The starting design was a helical minibinder of 93 residues, modelled against a helix-turn-helix transcriptional regulator from Pseudomonadota.

Target sequence: MPIPVTPPRNHIRLALRTIRKACGLSQEAFALISSRTYVSTLERGLKSPTLNKIDELAEVMQIHPLTLLVLAYAEPGHLDECQKLMNQVTSELSRLTITD

Starting design: PSEALREVIEFLREMARRVKEPAYKRAFRVQAEVLPEYAEEVEGVAEEARRIAREALRRAGGGDEEVLGEALRRIYRRLPKEVRRRLIRRLRQ

Modelled complex:
Amino acid sequence: MPIPVTPPRNHIRLALRTIRKACGLSQEAFALISSRTYVSTLERGLKSPTLNKIDELAEVMQIHPLTLLVLAYAEPGHLDECQKLMNQVTSELSRLTITD
Amino acid sequence: PSEALREVIEFLREMARRVKEPAYKRAFRVQAEVLPEYAEEVEGVAEEARRIAREALRRAGGGDEEVLGEALRRIYRRLPKEVRRRLIRRLRQ
Repeated sequence: MPIPVTPPRNHIRLALRTIRKACGLSQEAFALISSRTYVSTLERGLKSPTLNKIDELAEVMQIHPLTLLVLAYAEPGHLDECQKLMNQVTSELSRLTITD
Repeated sequence: PSEALREVIEFLREMARRVKEPAYKRAFRVQAEVLPEYAEEVEGVAEEARRIAREALRRAGGGDEEVLGEALRRIYRRLPKEVRRRLIRRLRQ
């Protein structure tokens, strides 16, 4: 029997749950931007959100979309890992000559 | 308020009574409560919102609440940012 699960490329499910709970929001608070079960499906790792959906999730949680994504790609539970990631992003943008 | 906006608000109120799914019931109620508070700001999208509501009522003839939920979300996406922020604040209560 093959192994049915590929390791995730990011921790979007954990990041979403973490921020949602920190904001004091139930999954029902997202009814204005998603179907009835969408947030639950995301938090169980069964779907990947589009970029537009990331924007909408961030709107409900009243954060910048990058806050959600940084937490999704950083090692869980450590602000230092988020800072390292942000430093890497800044360095890469500078190297690619992206400006103002 | 315009006839289009009054029809949209009544649609939201009726759906809040009609739907059984708690998340939709609450979301429809909150949207119905907030839109009148921002009537001037939402007049610019009232005709489109009315079209969305009417289409949803036609499609949901058999009680398909996901069709109604889709209409709720489509109307939300048309609303000005200030109105959307107010809706979110009310849902968090």

The binder sat mainly on its fourth and fifth helices. Its L72, R73, Y76 and L91 gathered around L32 in a target loop, with R73 stretching on along target I33, S34 and S35. Binder R77 and R84 formed salt bridges to E56 and E59 on a target helix, while binder I88 and R92 rested against target V60 and L25, respectively. Elsewhere, binder E21 paired with target R36 and binder A23 lay against target E28. All structures and binding outcomes described here were computed, and none was measured.

The first design combined A23Y, A27W and E66D, and it underperformed the start in silico. Binder A23 had leaned on target E28, A27 had grazed target A31 and L32, and E66 had brushed target S35 and R36. The variant could not be placed reliably. Two large rings may have overfilled spaces suited to alanine, though no edit was tested alone.

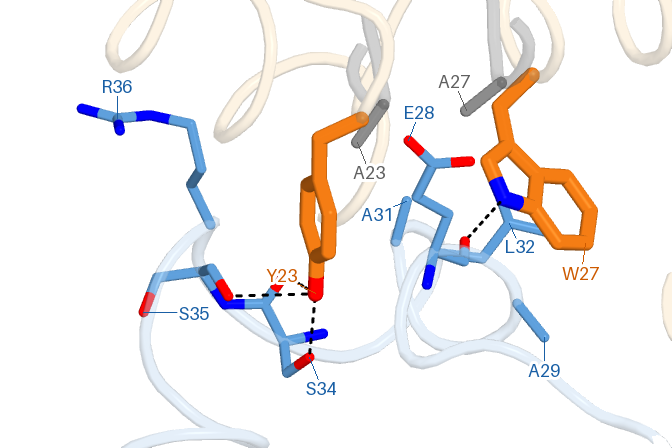
A23Y and A27W near target E28, A31, L32 and R36, with old side chains in gray, new ones in orange and target residues in blue. Only one of the repeated predictions is pictured each time, with dashes for its possible hydrogen bonds; the text follows the consensus of the predictions, so the two can differ.

A23S with Q93S was predicted to be harmless, but brought no gain. Serine met target E28 as alanine had, and binder position 93 had no lasting contact in either form. Another small side chain apparently fitted at 23. The start remained the running best.

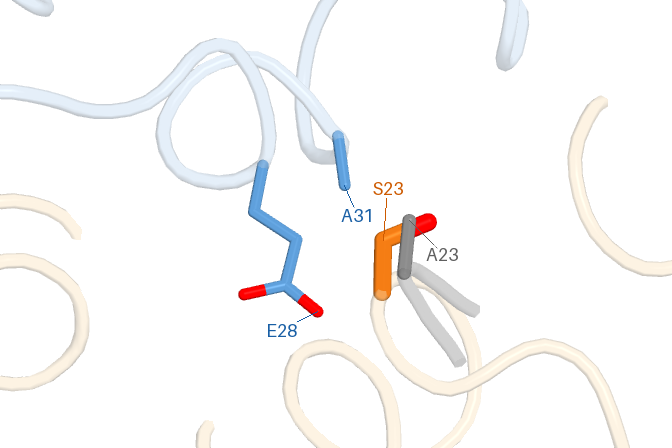
A23S beside target E28 and A31.

L87A, made alone, came out ahead in the prediction. Leucine and alanine both only skimmed target L32, so the contacts did not explain the gain. Alanine favors helices and takes up less room, either of which might have helped the fifth helix settle. This design became the running best.

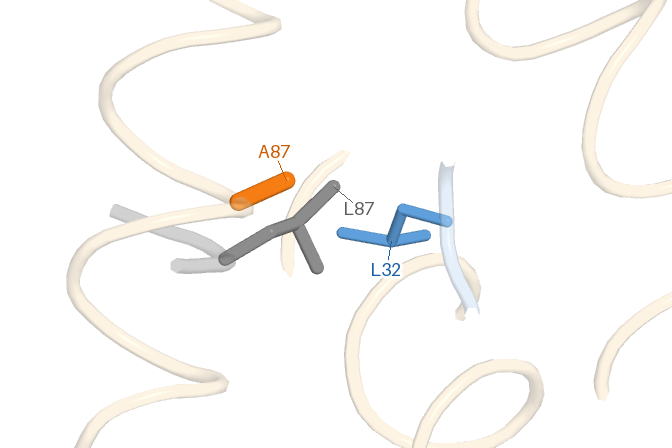
L87A next to target L32.

Pairing Q31W with the reversal A87L gave a design that scored far below the running best. Binder Q31 and A87 had both been at the fringe of target L32, and no dependable binding arrangement emerged once they were enlarged. Restoring leucine undid an earlier gain, and tryptophan may have added crowding around the same target residue.

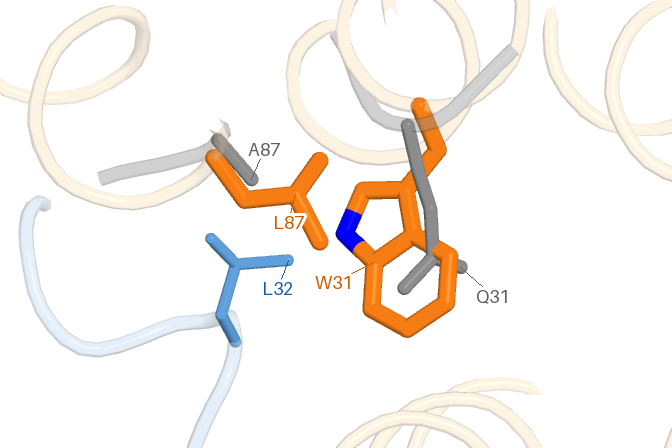
Q31W and A87L around target L32, with the variant superimposed on the earlier design's pose.

R84E and R92K together were predicted to be very damaging. Binder R84 had formed a salt bridge with target E59, while R92 had lain against target L25 and Q62 and hydrogen-bonded to the backbone of V60. The variant's placement was uncertain. A glutamate facing E59 would turn attraction into repulsion, a plausible cause, although the shorter lysine may also have mattered.

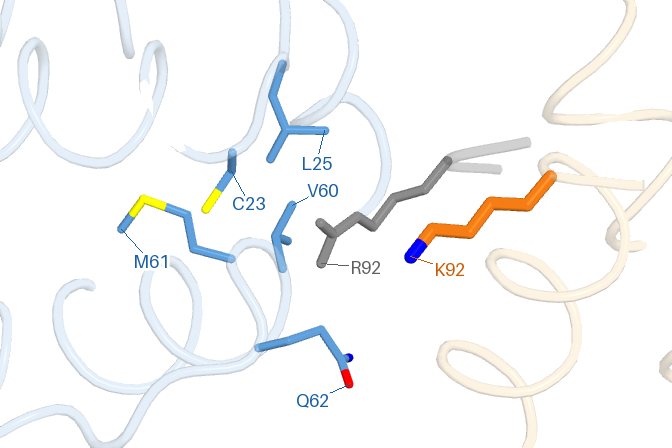
R92K near target L25, V60 and Q62, with the variant overlaid on the earlier design's pose.

The design carrying L72M and Y76F outperformed the running best in silico. Phenylalanine kept the ring against target L32 and I33 but gave up tyrosine's hydrogen bond to target E59. Methionine only grazed target A31, where leucine had pressed on L32. Meanwhile, binder Q31 gained contact with target L32, and binder I88 with target E59. The hydroxyl thus seemed dispensable, perhaps because the ring's main job was to cover the two hydrophobic residues. Both edits were carried forward.

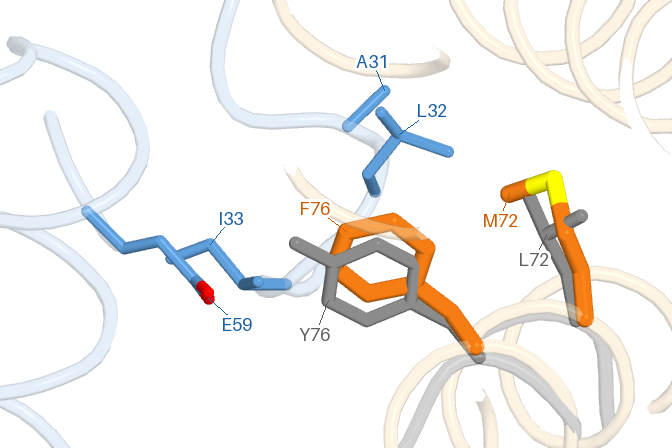
Y76F and L72M with target A31, L32, I33 and E59.

E21K, R26E and E66N, made together, came out behind in the prediction. Binder E21 had rested against target R36, whereas lysine found no steady partner, as might be expected of a positive charge near arginine. Position 26 stayed off the interface, and N66 lost a faint touch on target S35. Binder M72 gained contact with target L32, but binder L91 parted from target A29. The edits were dropped.

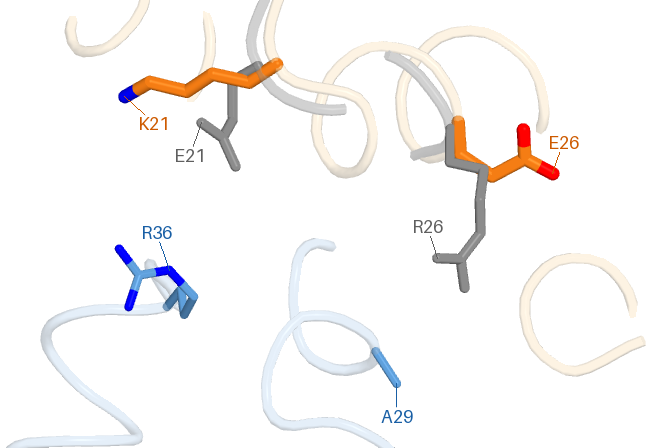
E21K and R26E shown with target A29 and R36.

A design with R73L and I88V was predicted to be severely harmful. Binder R73 had run along target L32, I33 and S34, and I88 had covered target E59 and V60. The variant yielded no trustworthy complex. Both replacements shortened a side chain, so lost reach was a reasonable explanation: arginine's long stem can supply packing across a span that leucine cannot cover.

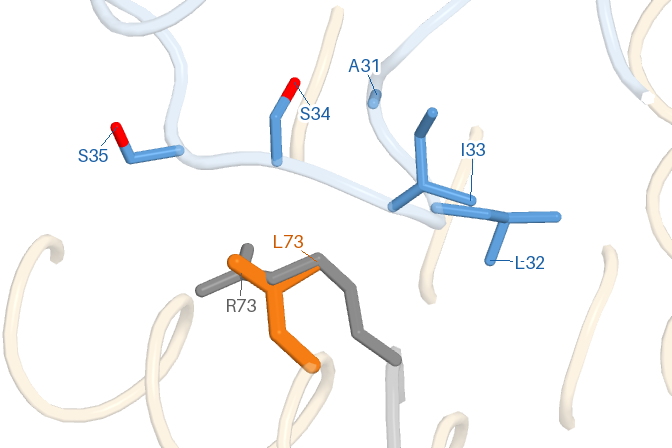
R73L along the target loop from A31 to S35.

With M72F and R89H, the binder scored below the running best. Phenylalanine settled against target L32, where methionine had only brushed A31, but binder Q31 lost its own contact with L32. Histidine also gave up arginine's light touch on target Q62. The rigid ring may have displaced a neighbor, so that one contact came at the price of another.

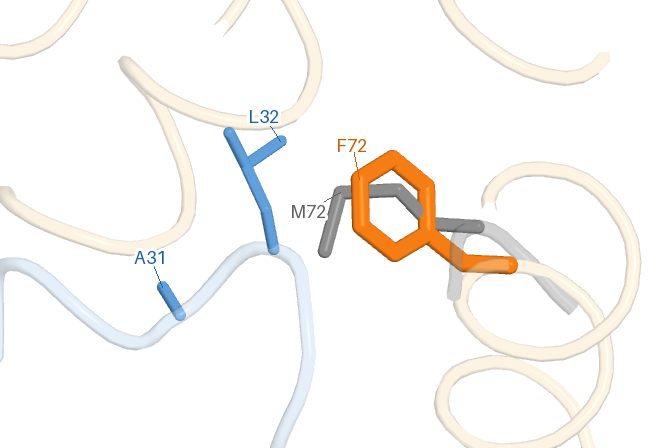
M72F beside target A31 and L32.

V67I plus R85M came out about level in the prediction. Binder position 67 had no steady target contact before or after. M85 reached target E59 and Q62, which R85 had not engaged, but binder R92 lost a hydrogen bond to Q62. Gain and loss may have cancelled, and the running best was unchanged.

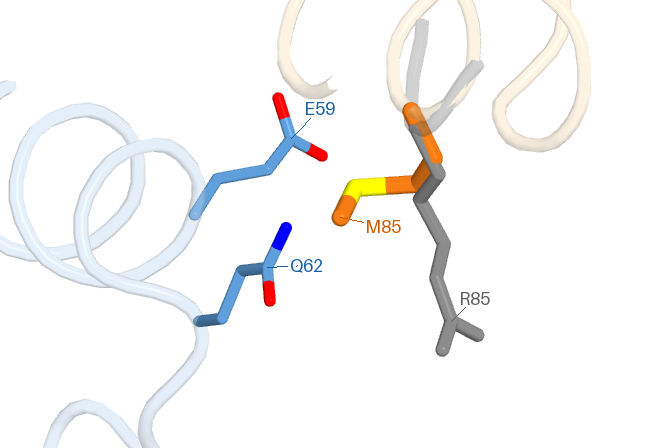
R85M with target E59 and Q62.

The combination of E21Y, A27V and F76M underperformed in silico. Y21 added target E28 to its contact with R36, and V27 added target A31 to L32. Binder Y24, M72 and R73 gained contacts too. However, M76 held only target L32, where the ring had also covered I33. Binder R77 lost its hydrogen bond to the I33 backbone, and binder L91 left target A29. The hold on I33 may have been worth more than the additions.

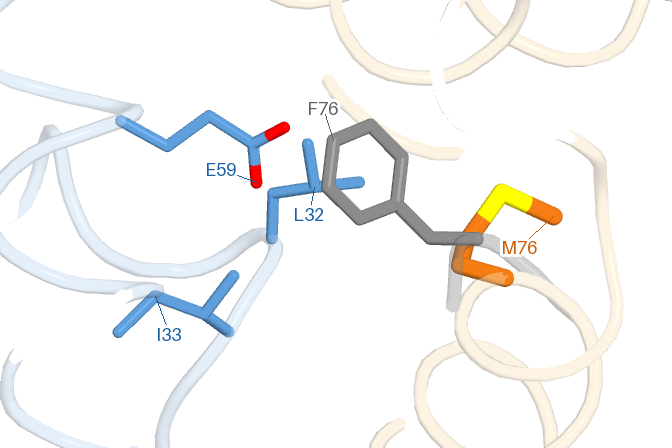
F76M near target L32, I33 and E59.

R85M returned alongside R92Q, and this pair was predicted to be advantageous. M85 again lay across target E59 and Q62. Glutamine preserved arginine's contact with target L25 and its hydrogen bond to the V60 backbone, though it did not engage Q62 here, and binder Q31 lost its packing with target L32. Since R85M had brought no gain when paired with V67I, the smaller, neutral glutamine may have helped, alone or as a better neighbor for methionine. Both edits joined the running best.

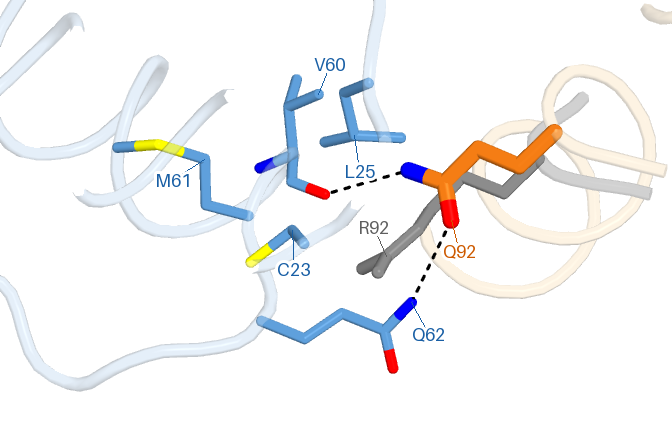
R92Q among target L25, V60, M61 and Q62.

R73K with F76G fell far behind in the prediction. Binder R73 had tracked the target loop from L32 to S35, and F76 had covered target L32 and I33. No convincing bound structure was found afterward. Glycine removed the ring altogether and tends to loosen helices, while lysine lacks arginine's broad, flat tip. Either could have weakened the fit to the loop.

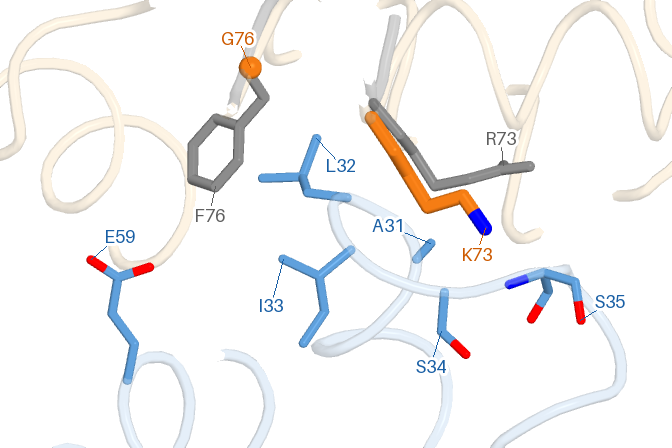
R73K and F76G with target L32, I33, S34, S35 and E59.

Y24N, F28M and L91H were jointly predicted to be helpful. Histidine kept leucine's contacts with target A29 and L32. N24 lost tyrosine's hydrogen bond to the backbone of target R36, binder E21 stopped packing against R36, and binder position 28 remained off the interface. These contacts did not account for the improvement, and no single edit could be credited. All three were kept.

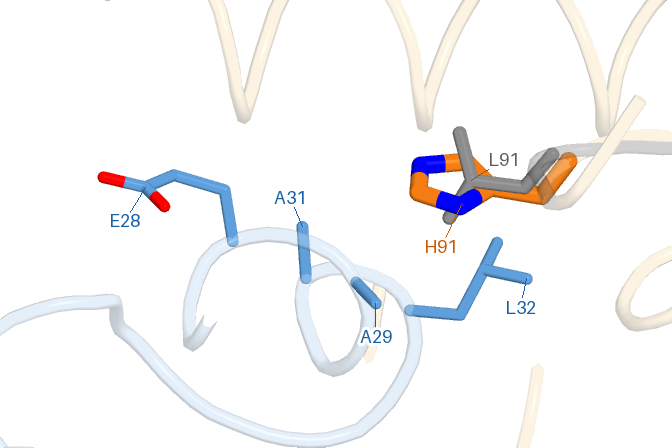
L91H beside target E28, A29, A31 and L32.

Q31L and Y38R gave a design that scored about the same as the running best. Leucine turned a glancing contact with target L32 into a fuller one, while binder position 38 stayed clear of the target. Binder E21 and R84 gained packing with target R36 and E59, respectively, but binder R73 lost target S35. Extra hydrophobic contact at L32 brought no evident net benefit, and neither edit was retained.

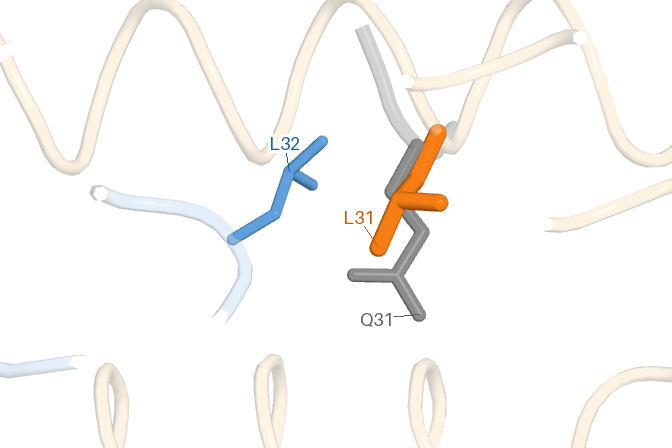
Q31L next to target L32.

R84M together with H91D underperformed by a wide margin in silico. Binder R84 had supplied the salt bridge to target E59, and H91 had sat against target A29 and L32. The variant's position on the target was unresolved. Methionine cannot form that bridge, and aspartate would bring a charge against a nonpolar patch, so either edit could have been costly.

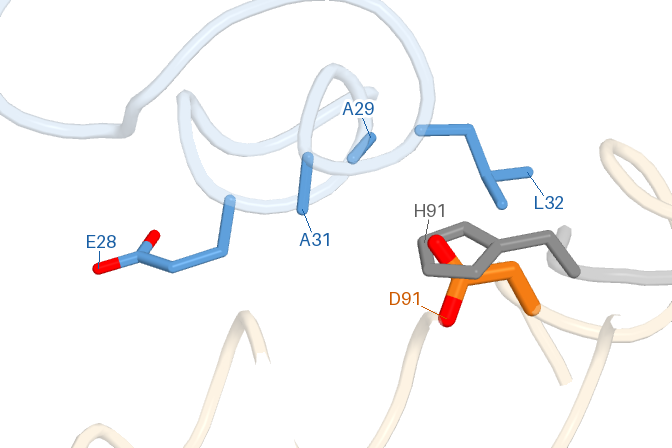
H91D near target E28, A29, A31 and L32.

Y38R, R78L and K81R were predicted to be tolerated, with no real change. Binder positions 38 and 78 had no persistent target contact, and arginine at 81 skimmed target E59 just as lysine had. That fitted their place outside the main interface, and the running best stood.

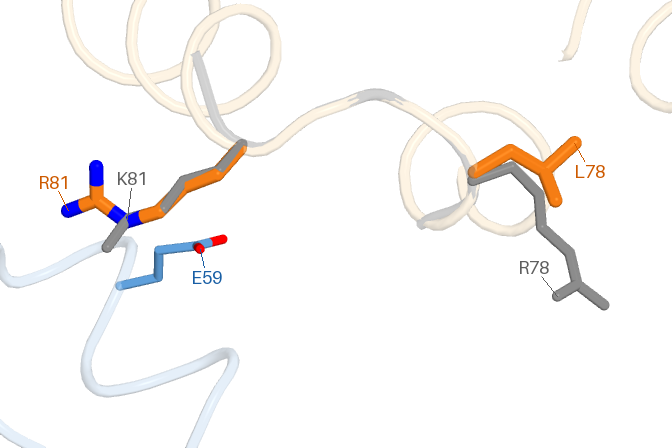
K81R and R78L shown with target E59.

A23K, on its own, scored below the running best. Lysine kept the contact with target E28 and added packing and a backbone hydrogen bond at target R36, against which binder E21 also packed again. The added contacts did not explain the loss. Confining a long, flexible, positive side chain beside an arginine may have cost more than it returned, consistent with the earlier tolerance of small serine. Alanine stayed.

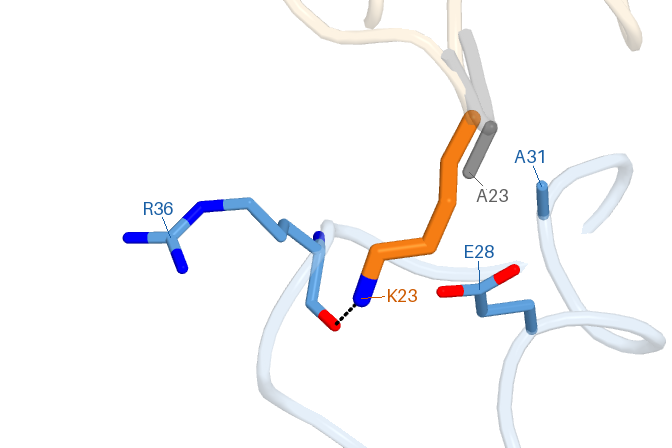
A23K with target E28, A31 and R36.

The best design overall carried Y24N, F28M, L72M, Y76F, R85M, L87A, L91H and R92Q. It came out far ahead of the start in the prediction, with a confidently modelled interface.

Final design: PSEALREVIEFLREMARRVKEPANKRAMRVQAEVLPEYAEEVEGVAEEARRIAREALRRAGGGDEEVLGEAMRRIFRRLPKEVRMRAIRRHQQ

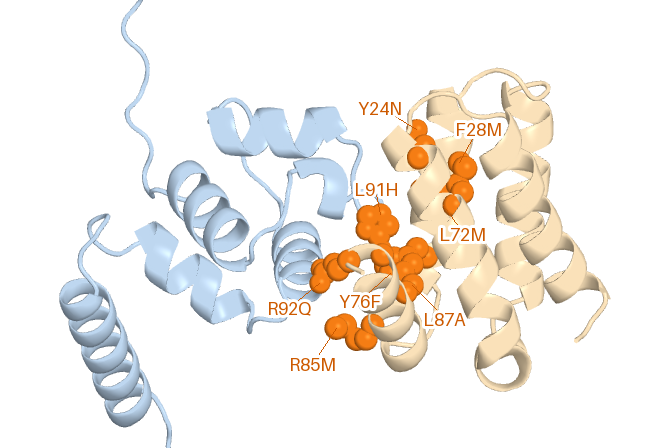
The whole final complex, with the target in pale blue, the binder in pale orange and side chains that differ from the start as orange spheres.

For this target, the predictions favored a binder that covered the loop around target L32 and I33 without crowding it. That meant a long arginine at binder position 73, phenylalanine at 76, flexible methionine at 72, histidine or leucine at 91, and small residues at 23, 27 and 87. Along the target's acidic helix, the best design kept arginines at 77 and 84 for target E56 and E59, with methionine at 85 and isoleucine at 88 packing nearby. Glutamine at binder position 92 reached target L25, Q62 and the V60 backbone, and glutamate at 21 complemented target R36.

The predictions disfavored designs that put bulky rings at binder positions 23, 27, 31 or 72, lysine at 21 or 23, or aspartate at 91, as well as those that replaced R73 or R84 or removed the ring at 76. Most of these lessons came from combined edits, and only the preferences for alanine over leucine at 87 and over lysine at 23 were isolated. More contacts alone did not reliably mean better predicted binding.